The target is small ubiquitin-related modifier (SUMO).

Target sequence: MSEEKPKEGVKTENDHINLKVAGQDGSVVQFKIKRHTPLSKLMKAYCERQGLSMRQIRFRFDGQPISETDTPAQLEMEDEDTIDVFQQQTGGVRGGQLPLGCSP

Starting binder sequence: PPRLRETVIVRLVGKDGTIIIVIIEIWDDELRVYVYTNRPFDMYREGDTYEIYVYKENGKVVIIIERHDGTYSVTIYIYFYDENGDYVVMILRQ

Modelled complex:
């Protein structure tokens, strides 16, 4: 590879918006995504980076669960909106911790 | 004479087997950046800024390292492509 620095990819195109994914630990991960792209792509990328299973966490926007086929346009998301991540609460009482993880 | 103030190691490991290790040495007067990866990459330096482009089959990773007065910043852009050329970019700041 011996060519000029690529100019693609770093700039936001007109149809991309910035979304933030906020964990319960206060962490924030930012994504750029087209308004028509299914949010499942964002959720899978988040889980891959964090080492989490989709089964063990939930993604919510404005308190509502996000389904695999939802898009930013369908949920009327705007630039700089926040998606919240919660650990799925599973049964089991012990005085112990539930694992933090991805939810399906 | 300039001194080494800090060494920062950024390690990214993807499920596709991509390994990227960036060693950032913060010296009094400059950043020194070393890249170790099992993927093709380009590195550009412009003044006190490094731009690293790491290429994968279904994506790329762009790492921007800037020196500021008394500090530094690292921004990581991780691109996830699909077959249609659409993509999602994950942005990590350090």
């Amino acid at each position: 590879m011996s060519e000029e620095k690529p100019k693609e990819g770093v700039k936001t195109e007109n149809d991309h918006i910035n979304l933030k994914v906020a964990g319960q630990d206060g962490s924030v991960v930012q994504f750029k995504i087209k308004r028509h792209t299914p949010l499942s792509k964002l959720m899978k990328a988040y889980c891959e980076r964090q080492g989490l299973s989709m089964r063990q966490i939930r993604f919510r926007f404005d308190g509502q669960p996000i389904s695999e086929t939802d898009t930013p346009a369908q949920l009327e998301m705007e630039d700089e909106d926040t998606i919240d991540v919660f650990q799925q609460q599973t049964g089991g009482v012990r005085g112990g911790q539930l694992p933090l993880g991805c939810s399906p | 004479p300039p001194r080494l103030r800090e060494t920062v190691i950024v390690r990214l490991v993807g499920k596709d087997g991509t390994i990227i290790i960036v060693i950032i040495e913060i010296w009094d007067d400059e950043l020194r950046v070393y890249v170790y990866t099992n993927r093709p990459f380009d590195m550009y330096r412009e003044g006190d800024t490094y731009e690293i482009y790491v290429y994968k089959e279904n994506g790329k990773v762009v790492i921007i390292i800037e020196r500021h007065d008394g500090t530094y910043s690292v921004t990581i852009y991780i691109y996830f492509y699909d077959e249609n050329g659409d993509y999602v970019v994950m942005i990590l700041r350090q």

All structures and binding effects here are computed, from a model's judgement of each predicted interface, rather than measured.

## Round 1

Q: In the starting binder, the first baseline, loop residue K15 rests against target E48, Y79 has no steady contact, and L92 lies on target V29 and R49. What does K15E+Y79F+L92F do?

A: The modelled interface deteriorates sharply, and no reliable pose emerges. A bulky ring may crowd position 92, but the three effects cannot be separated.

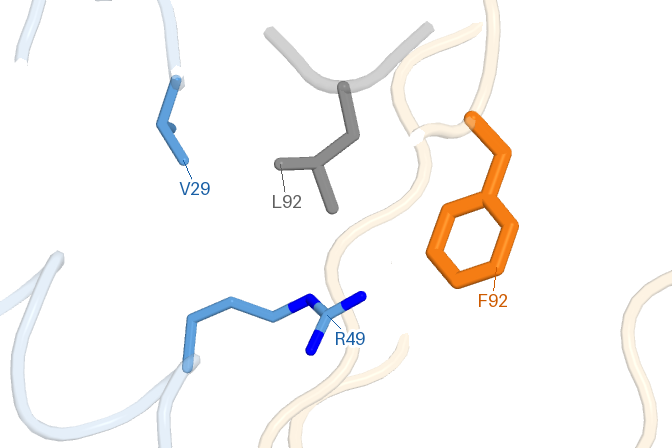
L92F overlaid on the baseline pose near V29 and R49, with the old side chain gray, the new one orange and target residues blue. Throughout, dashed lines are the polar contacts of just the one model drawn; the description keeps to bonds found in a majority of the models.

## Round 2

Q: On binder strand 8, V89 and I91 form backbone hydrogen bonds with target K32 and Q30, while M90 touches target V29, F31, A45 and R49. How does V89D+M90F+I91E fare?

A: It is expected to reduce affinity greatly, with no dependable placement. Aspartate favors strands less than valine does, which may weaken the pairing, and rigid phenylalanine may not fit where methionine bends.

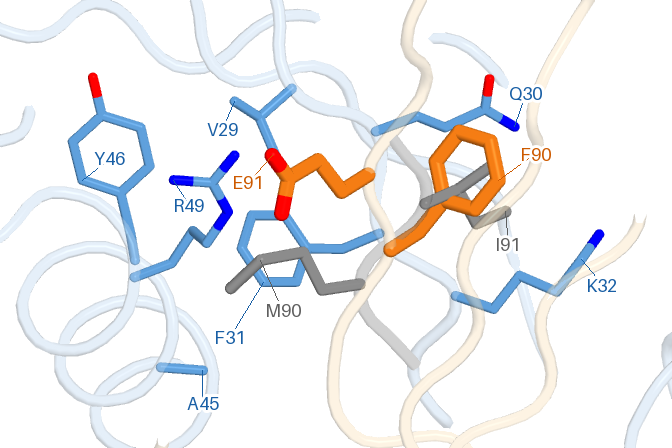
M90F+I91E overlaid on the baseline pose, near target V29 to K32, A45 and R49.

## Round 3

Q: Binder E51, on strand 5, has no steady target contact, while M90 sits between the target's strand and helix. What follows from E51D+M90K?

A: Predicted affinity falls steeply and the pose becomes uncertain. Lysine probably carries the cost, bringing a charge among target V29, F31 and A45 and close to positive R49.

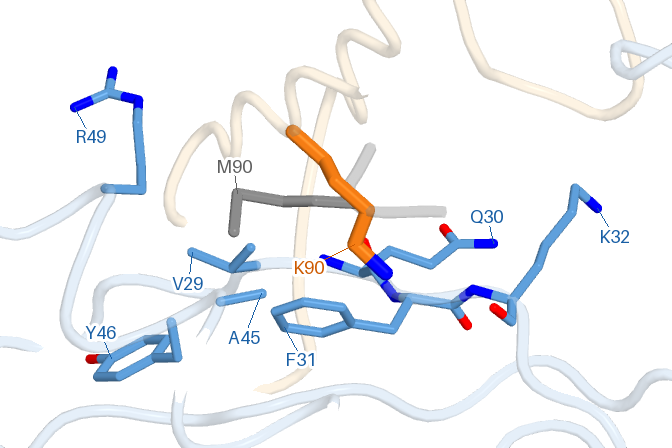
M90K overlaid on the baseline pose, near target V29, F31, A45 and R49.

## Round 4

Q: On binder strand 8, Y87 grazes target E13 and H16, I91 lies against Q30 and K32, and L92 against V29 and R49. What about Y87H+I91R+L92I?

A: The modelled interface deteriorates severely, leaving no trustworthy pose. Arginine might be repelled by target K32, though glutamate here also belonged to a losing variant, so losing isoleucine may matter more than charge.

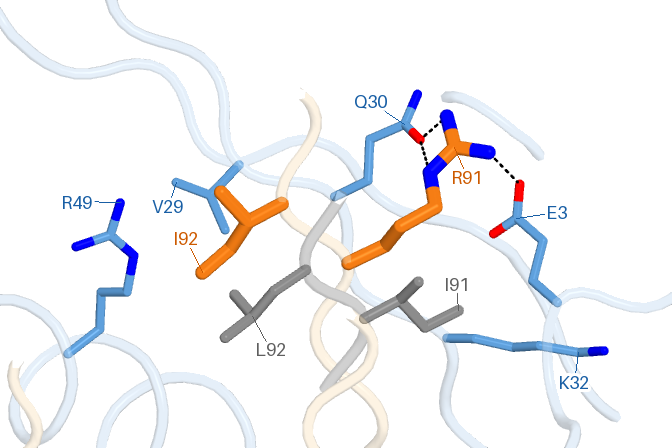
I91R+L92I with target V29, Q30, K32 and R49.

## Round 5

Q: Binder F80, on strand 7, covers A45 of the target helix, and E51 has no steady partner. What is the effect of E51K+F80K?

A: A large reduction in affinity is expected, and the binder finds no settled position. The small, nonpolar A45 plausibly suits an aromatic cover better than a charged chain.

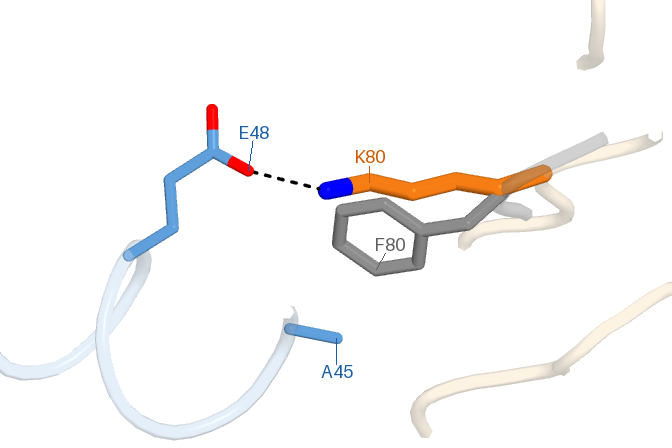
F80K with target A45 and E48.

## Round 6

Q: Near the target's N-terminus, binder Y53 on strand 5 touches K5 and P6, and binder K60 on strand 6 forms a salt bridge with E8. How does Y53F+K60E compare?

A: The modelled interface deteriorates. Neither new residue keeps a steady contact. Reversing the charge removes the attraction to target E8, and the missing tyrosine hydroxyl may contribute.

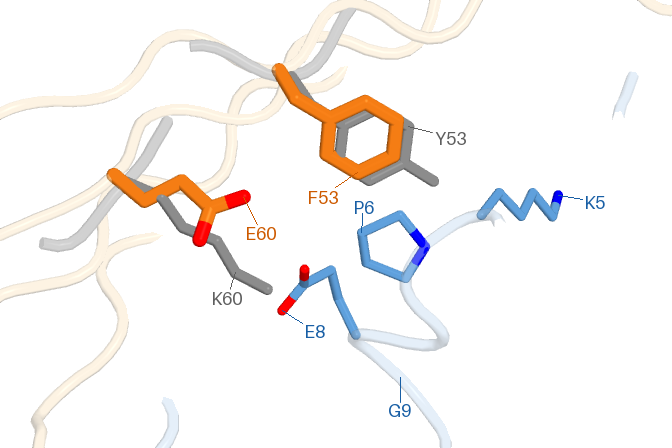
Y53F+K60E with target K5, P6, E8 and G9.

## Round 7

Q: On binder strand 7, I78 just brushes target R49, and Y81 just brushes target E8. What happens with I78T+Y81I?

A: Affinity is expected to drop substantially, and no reliable pose remains. Such faint contacts do not explain this; the original residues may support the binder's own sheet.

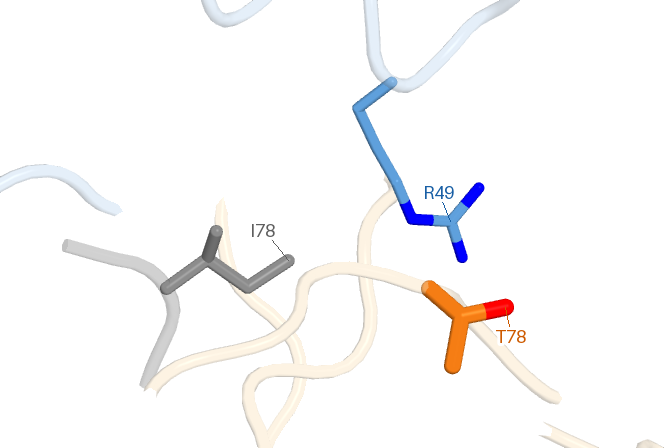
I78T overlaid on the baseline pose beside target R49.

## Round 8

Q: Binder I91 pairs with target Q30 and leans on K32, whereas E51 has no steady contact. What does E51W+I91F bring?

A: The modelled interface deteriorates markedly, without a credible pose. Acidic, basic and aromatic residues at 91 have now all appeared in losing variants, suggesting a preference for β-branched isoleucine, although none was tried alone.

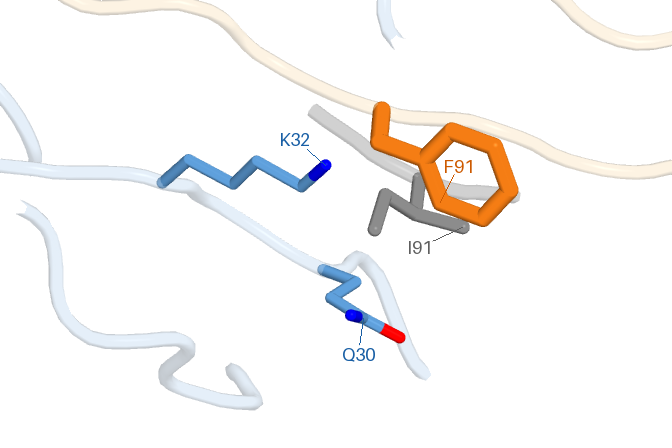
I91F with target Q30 and K32.

## Round 9

Q: Binder V13, on strand 1, has no steady contact, K15 touches target E48, and V89 pairs with target K32. How does V13R+K15E+V89I perform?

A: It is expected to enhance affinity and becomes the baseline. Binder I89 keeps the backbone bond and packing with target K32, R13 has no steady partner, and E15 touches target E48 despite their like charges. Binder Y53 and Y77 gain contacts with target G9 and V10, while K60 loses its salt bridge to target E8. Isoleucine may help by adding nonpolar surface while still favoring a strand, but no replacement can be credited individually.

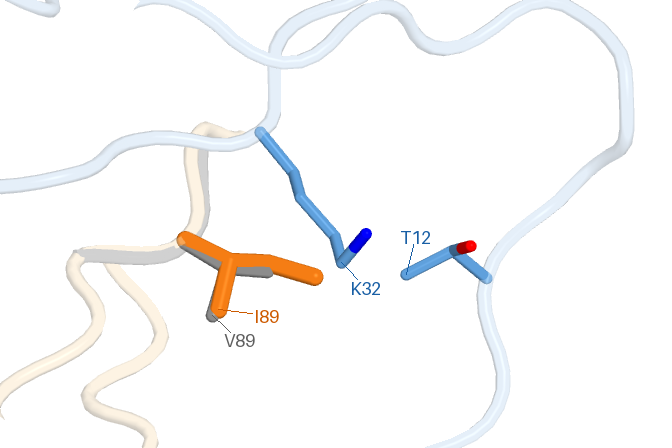
V89I with target T12 and K32.

## Round 10

Q: Binder Y55, on strand 5, grazes target P6, I89 pairs with target K32, and M90 lies between the target's strand and helix. What results from Y55L+I89D+M90L?

A: Predicted affinity is greatly reduced, and the pose is unresolved. Aspartate may again disturb strand pairing, and leucine, though hydrophobic, may lack methionine's reach.

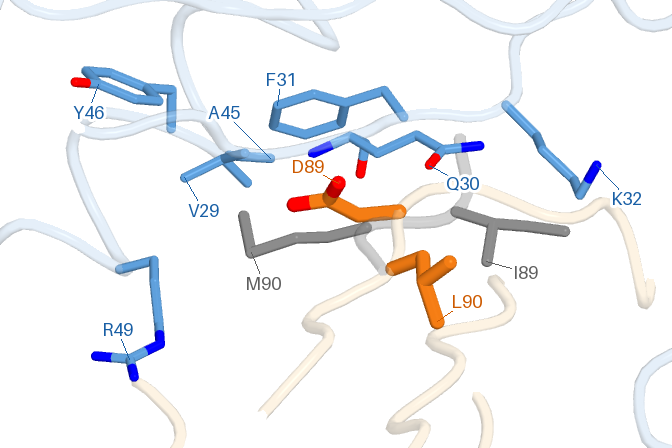
M90L+I89D overlaid on the baseline pose, near target V29 to K32, A45 and R49.

## Round 11

Q: Binder Y79 now hydrogen-bonds to the backbone of target G9, V88 touches target I33 and K41, and M90 contacts target V29, F31, A45 and R49. What about Y79Q+V88L+M90V?

A: The modelled interface deteriorates drastically, with no convincing placement. Short valine could leave a gap at 90, while leucine could crowd 88. Every variant lacking M90 has fared badly, though always with other replacements present.

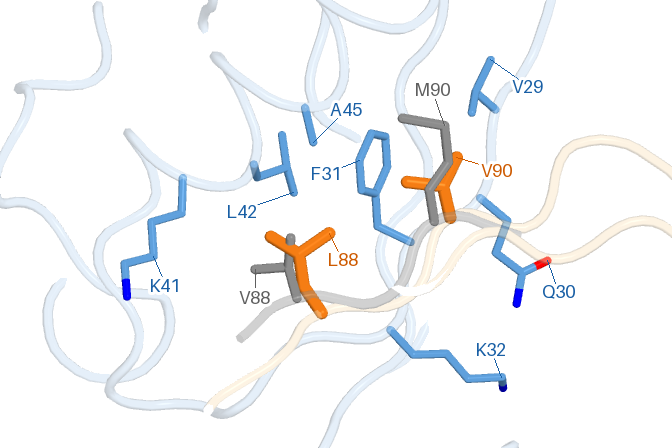
V88L+M90V with target V29, F31, K41, L42 and A45.

## Round 12

Q: Binder N84 and G85, leading into strand 8, have no steady contacts, and R93 hydrogen-bonds to target Q30. What does N84D+G85N+R93E do?

A: It is expected to reduce affinity. None of the new residues holds a contact, so the Q30 bond disappears, although binder D86 gains one to target T37. The lost bond or an altered turn could be responsible.

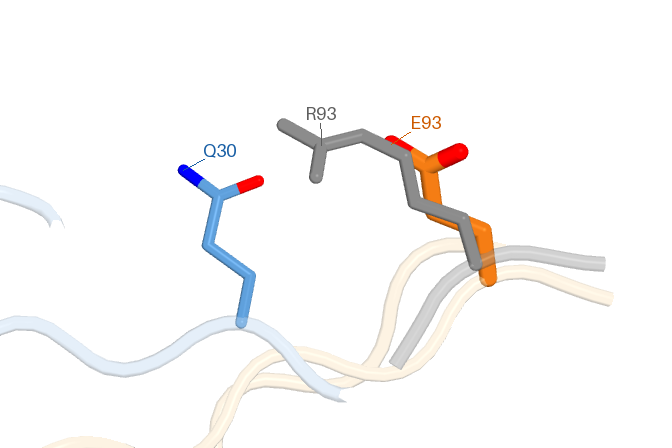
R93E with target Q30.

## Round 13

Q: Binder K60 now bonds to the backbone of target E8, L92 lies on target R49, and R93 bonds to target Q30. How does K60S+L92T+R93S fare?

A: Predicted affinity declines. Both serines lack steady contacts, and T92 touches target V29 instead of R49. The shorter side chains presumably cannot reach the former partners.

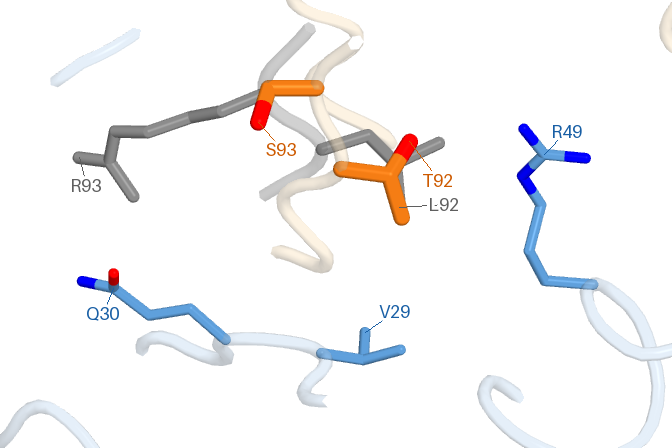
L92T+R93S with target V29, Q30 and R49.

## Round 14

Q: Binder E15 sits against the like-charged target E48, and K60 bonds to the backbone of target E8. What comes of E15H+K60Y?

A: The modelled interface deteriorates. Binder H15 touches target E48 and gains a backbone hydrogen bond to it, but Y60 only skims target G9. Binder Y53 trades target G9 for K5, and the binder's Y44 and R93 lose target P6 and Q30. As in rounds 6 and 13, giving up lysine at 60 may be costly.

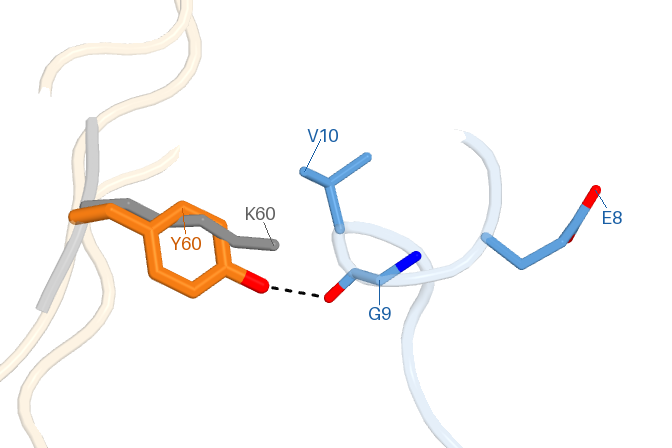
K60Y with target E8, G9 and V10.

## Round 15

Q: Binder F80 covers target A45, and I89 pairs with target K32. What is the effect of F80L+I89Q?

A: A steep loss of affinity is expected. Both new residues keep those contacts, but the pose shifts. Binder L12, R13 and L92 gain contacts with target R49, E48 and V29, respectively, while binder E15 and Y44 leave target E48 and K5. The contacts do not readily explain the loss; the aromatic ring or β-branching may matter.

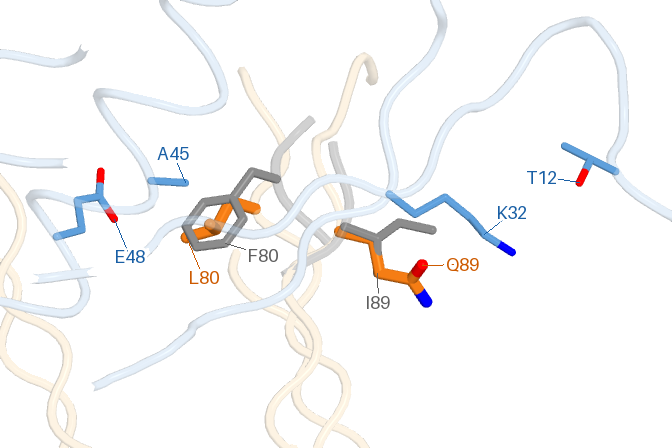
I89Q+F80L with target T12, K32, A45 and E48.

## Round 16

Q: Binder V61, on strand 6, has no steady contact, and R93 hydrogen-bonds to target Q30. How does V61K+R93E compare?

A: It is expected to enhance affinity greatly and becomes the baseline. Binder K61 forms a salt bridge with target E48, while E93 gives up the Q30 bond. Binder R13 now pairs backbones with target E48, F80 also touches E48, and L12 meets target R49. Binder E15 leaves E48, and Y44 leaves target K5.

The salt bridge is the likeliest cause, since R93E also appeared in the weaker round 12 variant, and the L12 and R13 contacts arose in round 15 without a net benefit. V61K was not tried alone, however.

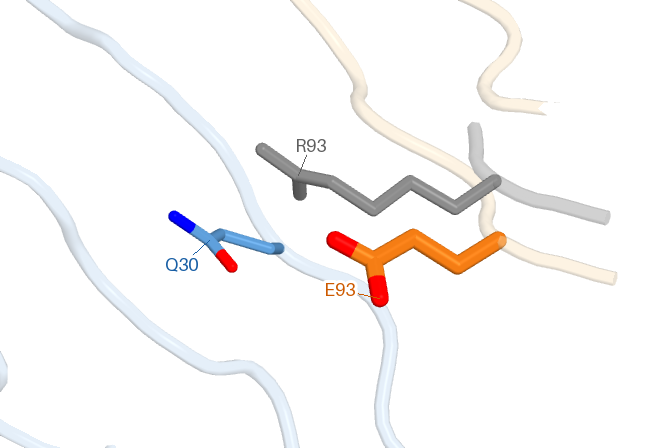
R93E with target Q30.

## Round 17

Q: Binder K56 on strand 5 and loop residues N58 and H68 have no steady target contacts. What happens with K56L+N58R+H68N?

A: The modelled interface deteriorates sharply. The binder adopts a different pose, and the new residues still hold no contacts. Direct interactions do not explain this, so an effect on the binder's fold is possible.

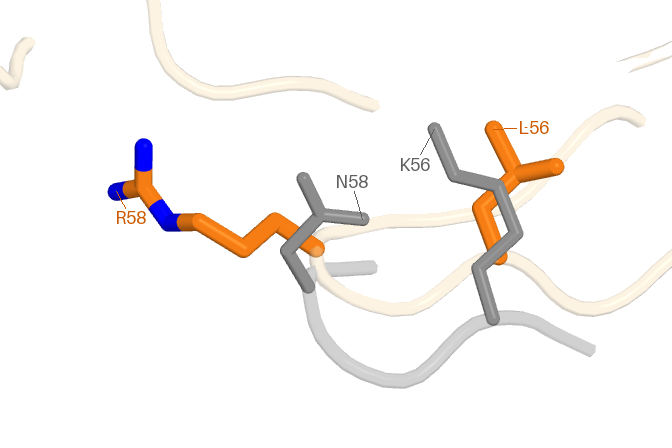
K56L+N58R, with the baseline binder overlaid on the variant's pose and no target residue near enough to draw.

## What the predictions favor

The best design overall comes from round 16 and carries V13R+K15E+V61K+V89I+R93E. Its interface is confidently modelled, and its predicted affinity is far above that of the starting binder.

Final binder sequence: PPRLRETVIVRLRGEDGTIIIVIIEIWDDELRVYVYTNRPFDMYREGDTYEIYVYKENGKKVIIIERHDGTYSVTIYIYFYDENGDYVIMILEQ

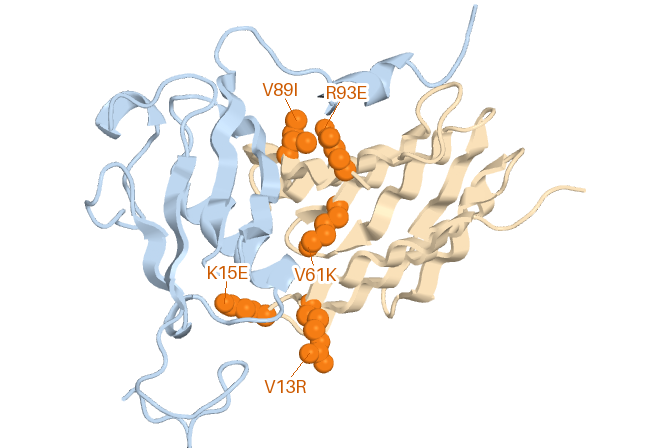
The final complex, with the target pale blue, the binder pale orange and side chains that differ from the start as orange spheres.

The predictions favor a binder strand paired with target Q30 and K32, using β-branched hydrophobic residues at 89 and 91. Between them, flexible, nonpolar M90 reaches target V29, F31, A45 and R49. Compact V88 fits against target I33, K41 and L42, and L92 rests on target R49.

Along the target helix, they favor aromatic F80 over A45, an acid at binder 82 for target K41, and lysine at binder 61 for target E48. Binder L12 and the R13 backbone add contacts with target R49 and E48. Lysine at binder 60 also seems worth keeping, whereas the bond from binder 93 to target Q30 is dispensable.

Since replacements always came in groups, these preferences are inferences. The predictions argue against charged or reshaped side chains at binder 80, 90 and 91, against aspartate or glutamine at 89, and against assuming that residues with little target contact can be changed freely.